Interviewer: The target is a flavin reductase family protein from Hyphomicrobiales.

Target sequence: MEMQNRRVVAIDTGQFRKALGRFATGVTVVTAVSPEGTMIGLTVNSFNSVSMDPPLILWSVGRNSRRGQDLMRAKGFAVNVLAGNQLDIANRFSRWLETPFDGVDYRLTANGLPVLDRAVAHFECEHHAQHDGGDHVILIGRVLDYSLGDGSALVYAGGRFTALDVHSRPNVPD

Starting minibinder sequence: MKTPEELVDRLIDQIYHYYYDMPGAYSFGEAIYLSLSYFVEEGYLSIEELKEYKEYFKDHEEEFDKSIEKLEKR

However plausible, the structures and binding effects discussed here are computed, not measured.

Is there any binding benefit from M22L in the binder?

Designer: No benefit and no harm is predicted. In a binder loop, M22 rests against target Y156 and F161 and hydrogen-bonds to Y156 through its backbone. Leucine keeps both interactions with Y156 but loses F161, apparently at little cost. The starting design remains the parent, on which the next candidate is built.

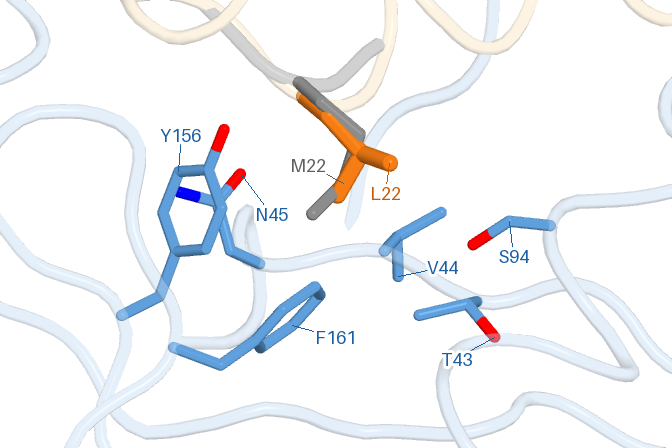
Binder M22L near target Y156 and F161, with the old side chain gray, the new one orange and target residues blue. The close-ups each come from a single predicted structure, whose polar contacts are dashed; the text goes by what most predictions agree on, which may be fewer bonds.

Interviewer: Which direction does binding move with Q14F?

Designer: Sharply downward, in the prediction. On the binder's first helix, Q14 lies against target R95 and hydrogen-bonds to the backbone of W96. With phenylalanine, the binder has no reliable placement. The ring cannot make that bond and may be too bulky here.

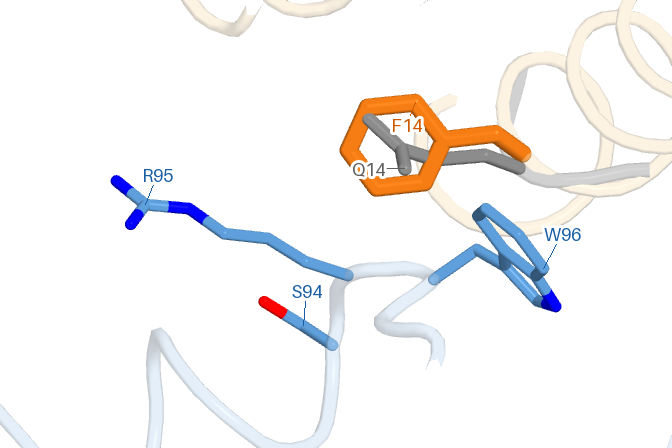
Binder Q14F beside target S94, R95 and W96.

Interviewer: Would you classify binding with H60T as increased, decreased or unchanged?

Designer: Unchanged, as modelled. The binder's loop residue H60 has no lasting contact with the target, whereas threonine touches target V8, V9 and A10. Binder Y20 and D21 also gain contacts, while R10 loses its packing against target R66. These shifts bring no net advantage, so the parent stays.

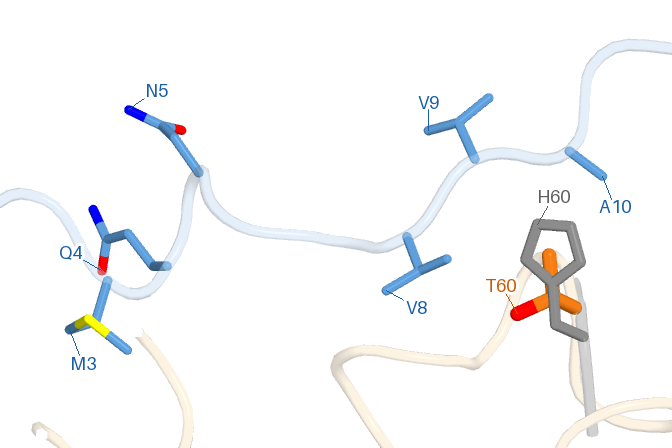
Binder H60T with target residues including V8, V9 and A10.

Interviewer: Does Q14Y favour or disfavour binding?

Designer: It strongly disfavours predicted binding, and no trustworthy complex emerges. Tyrosine can form hydrogen bonds, but its hydroxyl sits at the far end of a rigid ring. I infer that the spot beside target R95 and W96 suits a slim, flexible amide better than either aromatic.

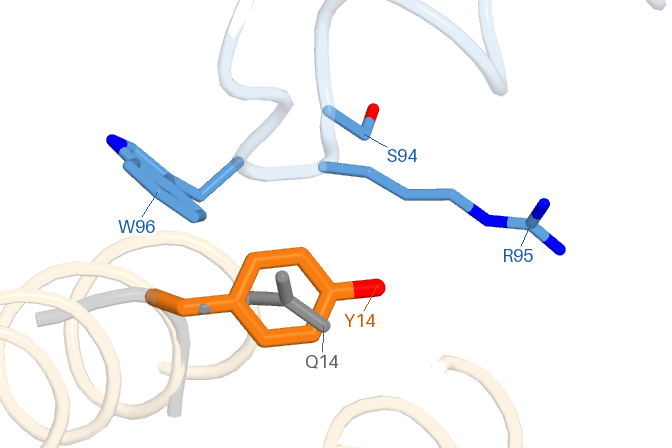
Binder Q14Y beside target S94, R95 and W96.

Interviewer: Any binding benefit from H60L?

Designer: None. It's a large predicted liability, leaving the binder's position uncertain. The contacts don't explain this, since the original loop histidine has no steady partner on the target and threonine is tolerated.

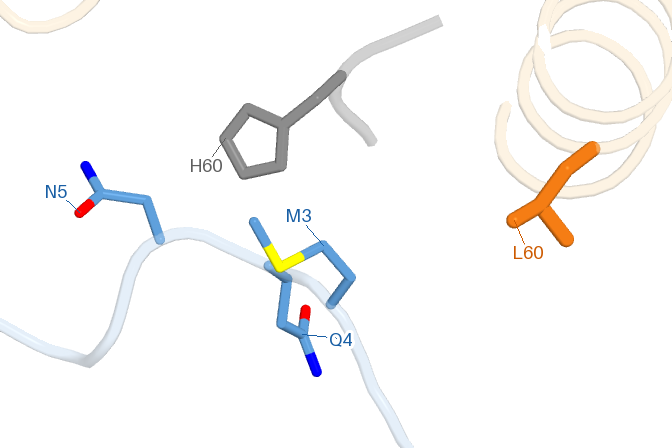
Binder H60L laid onto the parent's pose, near target M3, Q4 and N5.

Interviewer: Which way does binding go with Y38F?

Designer: Upward, by prediction. On the binder's second helix, Y38 leans on target R95 and hydrogen-bonds to the W96 backbone. Removing the hydroxyl gives up that bond, but the ring keeps R95 and adds target L97. Binder Y44 also gains a hydrogen bond to the backbone of target E98. A fully nonpolar ring may settle more comfortably against the leucine. This candidate becomes the parent.

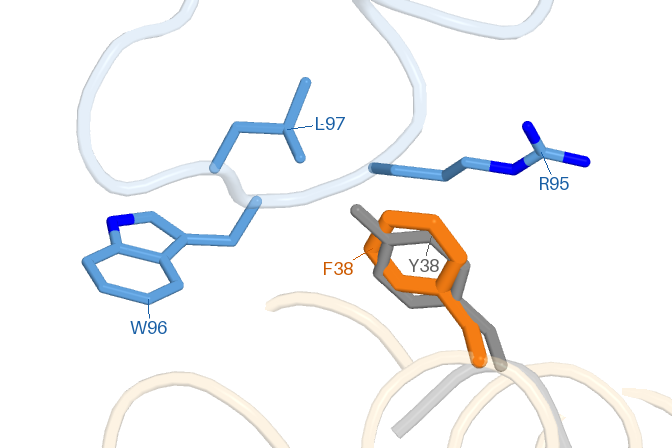
Binder Y38F with target R95, W96 and L97.

Interviewer: On that parent, how would you classify the effect of M22L?

Designer: Predicted binding is unchanged. Here the methionine touches target V44, N45, Y156 and F161, while leucine retains only the backbone hydrogen bond to Y156. A new salt bridge between binder D13 and target R67 may offset the lost packing. The substitution isn't kept.

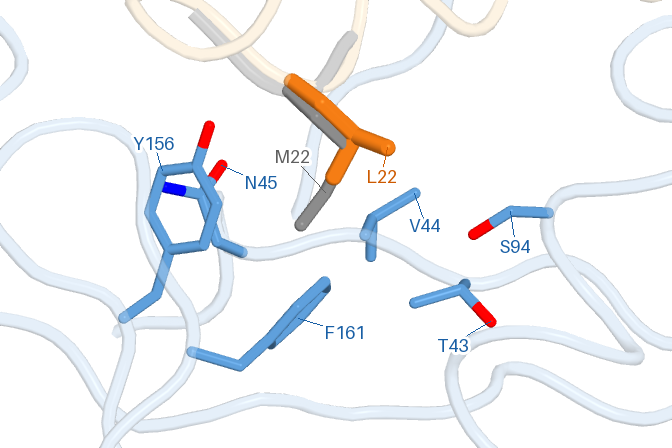
Binder M22L among target V44, N45, Y156 and F161.

Interviewer: Does L7F+P23V favour or disfavour binding?

Designer: It's predicted to do neither. On the binder's first helix, phenylalanine meets target W96 as L7 does. In the loop, valine keeps proline's contact with target L20 and adds a backbone hydrogen bond to N45. Binder H17 and Y20 gain packing, but D21 loses its bond to target H136, and binder M22 lets go of target Y156. Gains and losses may cancel, and neither substitution carries forward.

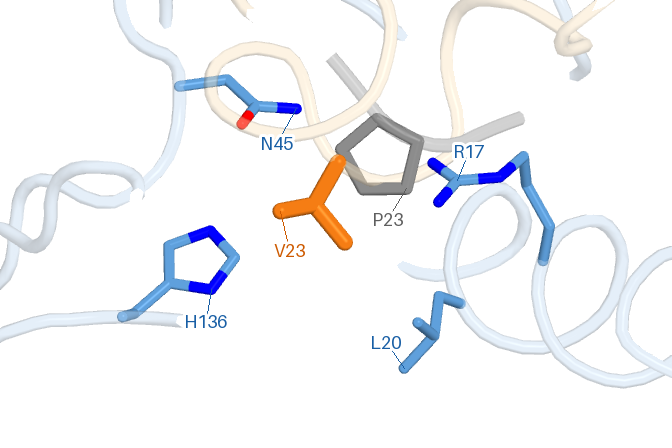
Binder P23V near target L20, N45 and H136.

Interviewer: Is there any binding benefit from Y19E?

Designer: None; it's a modelled liability. Near the end of the binder's first helix, Y19 lies against target R17 and bonds to it through its backbone. Glutamate keeps that bond and trades the packing for a salt bridge. Meanwhile, binder Y26 loses its bond to target R17, and binder A25 leaves target G159. Pairing charges seems not to repay the loss of a broad ring against the arginine.

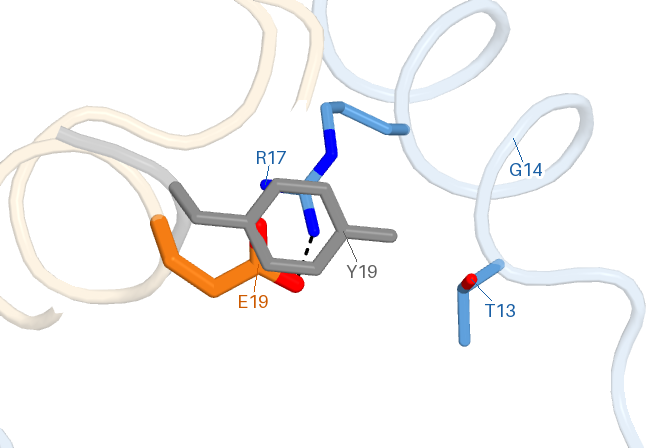
Binder Y19E with target T13, G14 and R17.

Interviewer: Where does binding move with K2L?

Designer: Nowhere; the prediction stays flat. At the binder's N-terminal end, both side chains touch target W96, so lysine's hydrocarbon stem may already supply what leucine offers. Binder D13 gains a salt bridge to target R67, while binder A25 loses packing against target Y156. The parent stands.

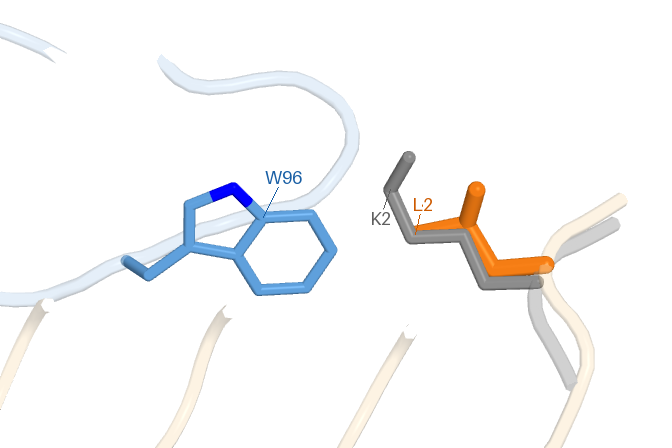
Binder K2L beside target W96.

Interviewer: Is binding increased, decreased or unchanged with S27W?

Designer: Unchanged, as computed. The binder's loop serine only grazes target R17, while tryptophan spreads over G14, R17 and K18. Binder Y20 and D21 gain contacts too, but M22, P23 and A25 each lose one. The large ring may win its surface at the expense of the neighbouring loop, and it isn't adopted.

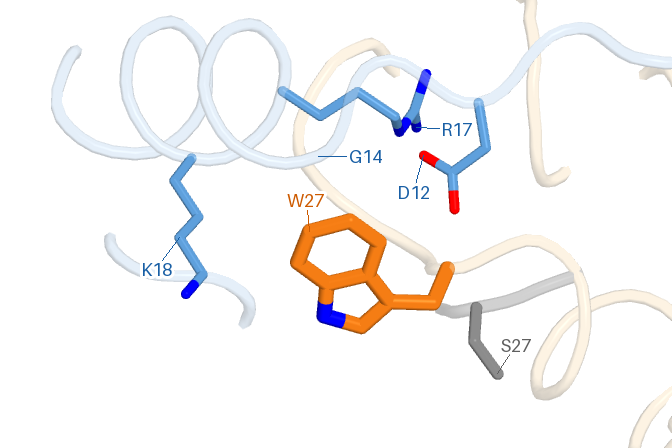
Binder S27W near target G14, R17 and K18.

Interviewer: Does R10T work for or against binding?

Designer: Against it, the prediction says. On the binder's first helix, both arginine and threonine contact target W96, so the contacts offer no explanation. Threonine is shorter and generally less suited to helices, which might matter.

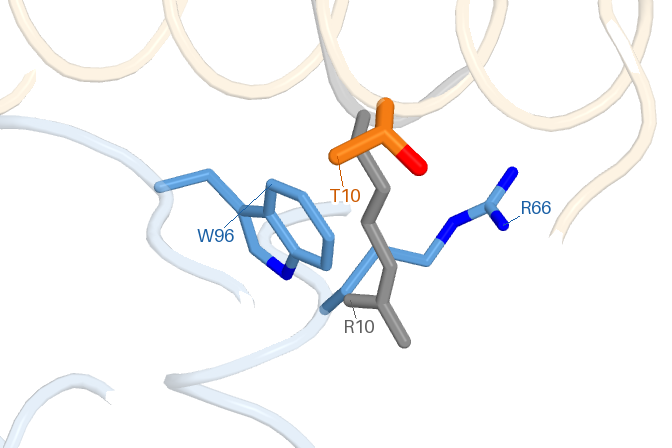
Binder R10T with target R66 and W96.

Interviewer: Does L7V+D13S bring any binding benefit?

Designer: None. This pair on the first helix is a predicted liability. The shorter valine loses L7's steady contact with target W96. Serine preserves D13's packing and hydrogen bond at target R66 but no longer touches S65, and binder A25 loses packing against target Y156. Either substitution, or both, could be responsible.

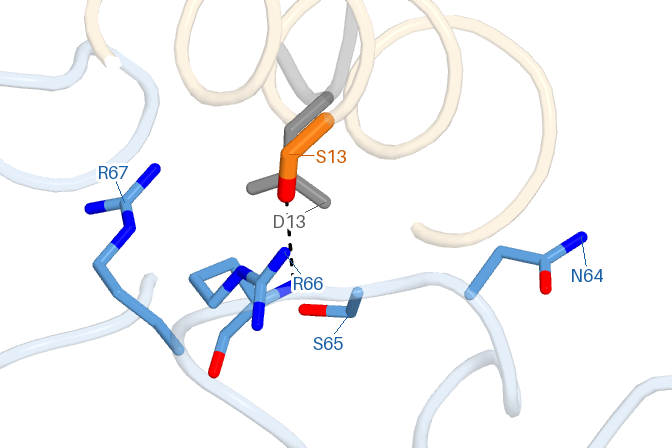
Binder D13S near target S65, R66 and R67.

Interviewer: Which direction does binding take with Y19E+M22I?

Designer: Downward, as modelled. Glutamate forms a salt bridge with target R17 in place of tyrosine's packing and backbone bond. Isoleucine keeps target V44 and N45 and adds T43, but leaves Y156 and F161; binder G24 now bonds to Y156 instead. Since Y19E is unfavourable alone, this doesn't show that M22I does harm.

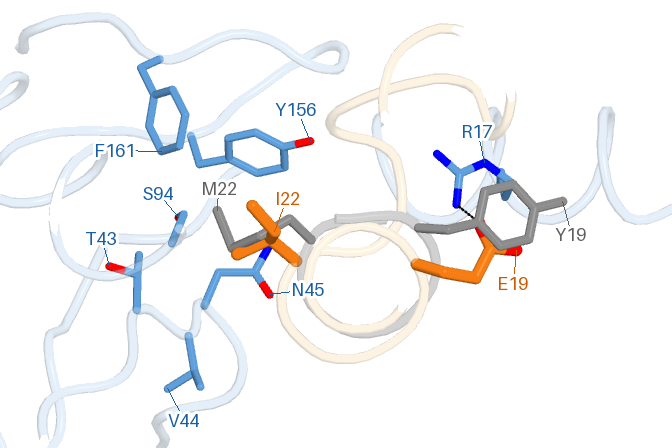
Binder Y19E+M22I with target residues including R17, T43, N45 and Y156.

Interviewer: How would you classify the effect of I32L+F38D?

Designer: Expected binding is unchanged. Both sit on the binder's second helix, where position 32 makes no consistent target contact before or after. Aspartate loses the ring's contact with target L97, but stays against R95 and forms a salt bridge with it, as does binder E42. Binder D13 also pairs with target R67. Charge pairing may compensate for lost nonpolar packing here. The parent keeps I32 and F38.

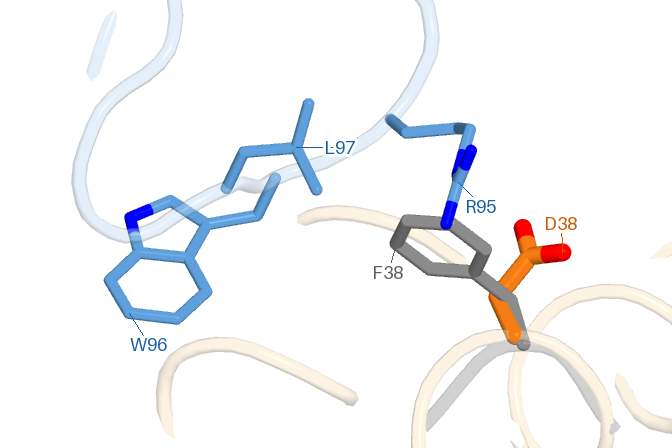
Binder F38D beside target R95, W96 and L97.

Interviewer: Does Y44L favour or disfavour binding?

Designer: It disfavours binding in the prediction. The binder's loop tyrosine spans target W96 and E98 and hydrogen-bonds to the E98 backbone. Leucine retains only W96, and binder A25 loses target G159. Tyrosine's reach and hydroxyl probably both help at this site.

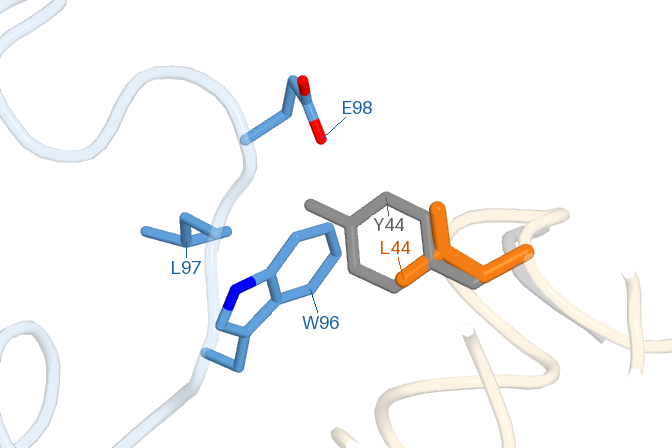
Binder Y44L near target W96, L97 and E98.

Interviewer: Any binding benefit from P23I?

Designer: Yes, a predicted benefit. Isoleucine keeps the loop's contact with target L20, reaches H136 and makes a backbone hydrogen bond to N45. Unlike proline, it has a backbone NH to donate. Binder H17 gains interactions with target T43 and S94, and binder Y20 with target D135, although binder D21 and M22 each lose a hydrogen bond. Valine also bonds to N45, so isoleucine's extra reach may matter, but the accompanying L7F clouds that comparison. This candidate is the new parent.

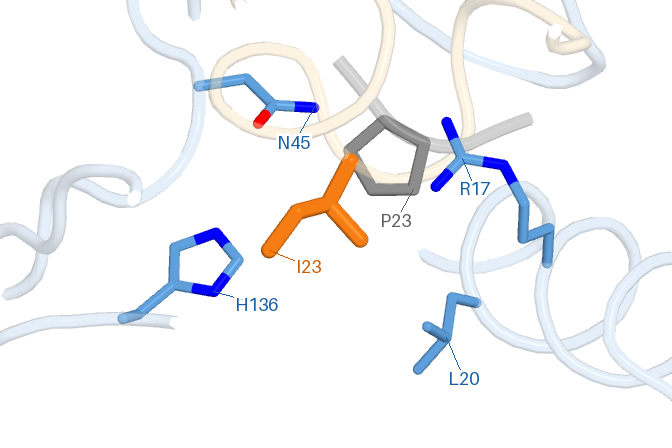
Binder P23I with target L20, N45 and H136.

Interviewer: Which direction does binding move with Y18K+A25I?

Designer: Upward, as predicted. On the binder's first helix, lysine replaces tyrosine's packing against target S94 with a hydrogen bond. In the loop, isoleucine loses alanine's backbone bond to target Y156 but covers both Y156 and F161, a plausible match of nonpolar side chain to aromatic surface. Binder M22 gains contact with target S94, binder H17 loses its bond there, and binder Y19 releases target R17. Neither substitution can be credited alone, and both carry forward.

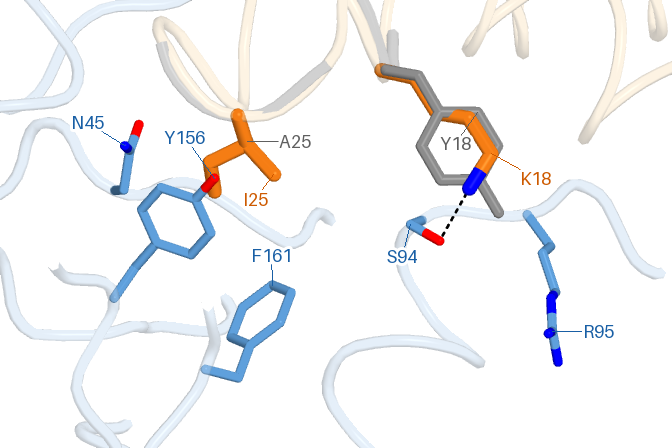
Binder Y18K+A25I near target S94, Y156 and F161.

Interviewer: Which design comes out best overall?

Designer: The one carrying Y18K+P23I+A25I+Y38F. Its predicted binding is far better than the starting design's, and its interface is modelled with confidence.

Final sequence: MKTPEELVDRLIDQIYHKYYDMIGIYSFGEAIYLSLSFFVEEGYLSIEELKEYKEYFKDHEEEFDKSIEKLEKR

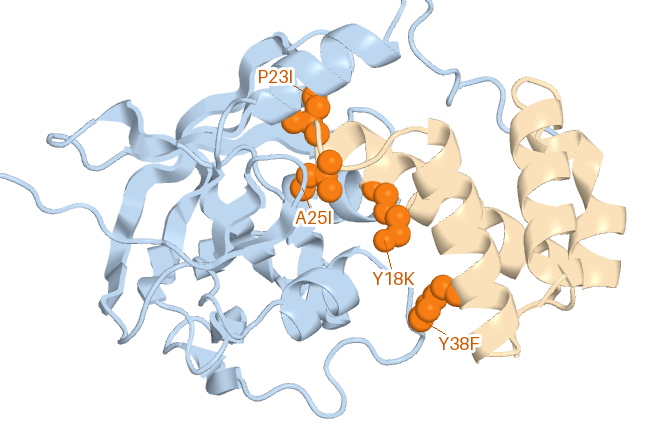
The whole final complex, with the target pale blue, the binder pale orange and the side chains of Y18K+P23I+A25I+Y38F as orange spheres.

Interviewer: What does this target want from a binder?

Designer: The predictions favour close packing around the target's stretch from S94 to L97. Binder K2, L7, R10, F39 and Y44 surround target W96, while binder Q14 bonds to its backbone. Phenylalanine at binder position 38 suits target R95 and L97, though aspartate, alongside I32L, does about as well.

They also favour branched nonpolar side chains in the binder's loop: I23 against target L20, and I25 against target Y156 and F161, the latter supported only in company with binder K18. Polar residues on the binder's first helix add further anchors, with D9 and D13 at target R66, H17 at target T43, and D21 at target N45 and G62.

In the binder, the predictions argue most strongly against phenylalanine or tyrosine at 14 and leucine at 60. They also discourage R10T, Y19E, Y44L and L7V+D13S. An added salt bridge or a larger contact patch is not enough by itself, so weigh each against what the rest of the interface gives up.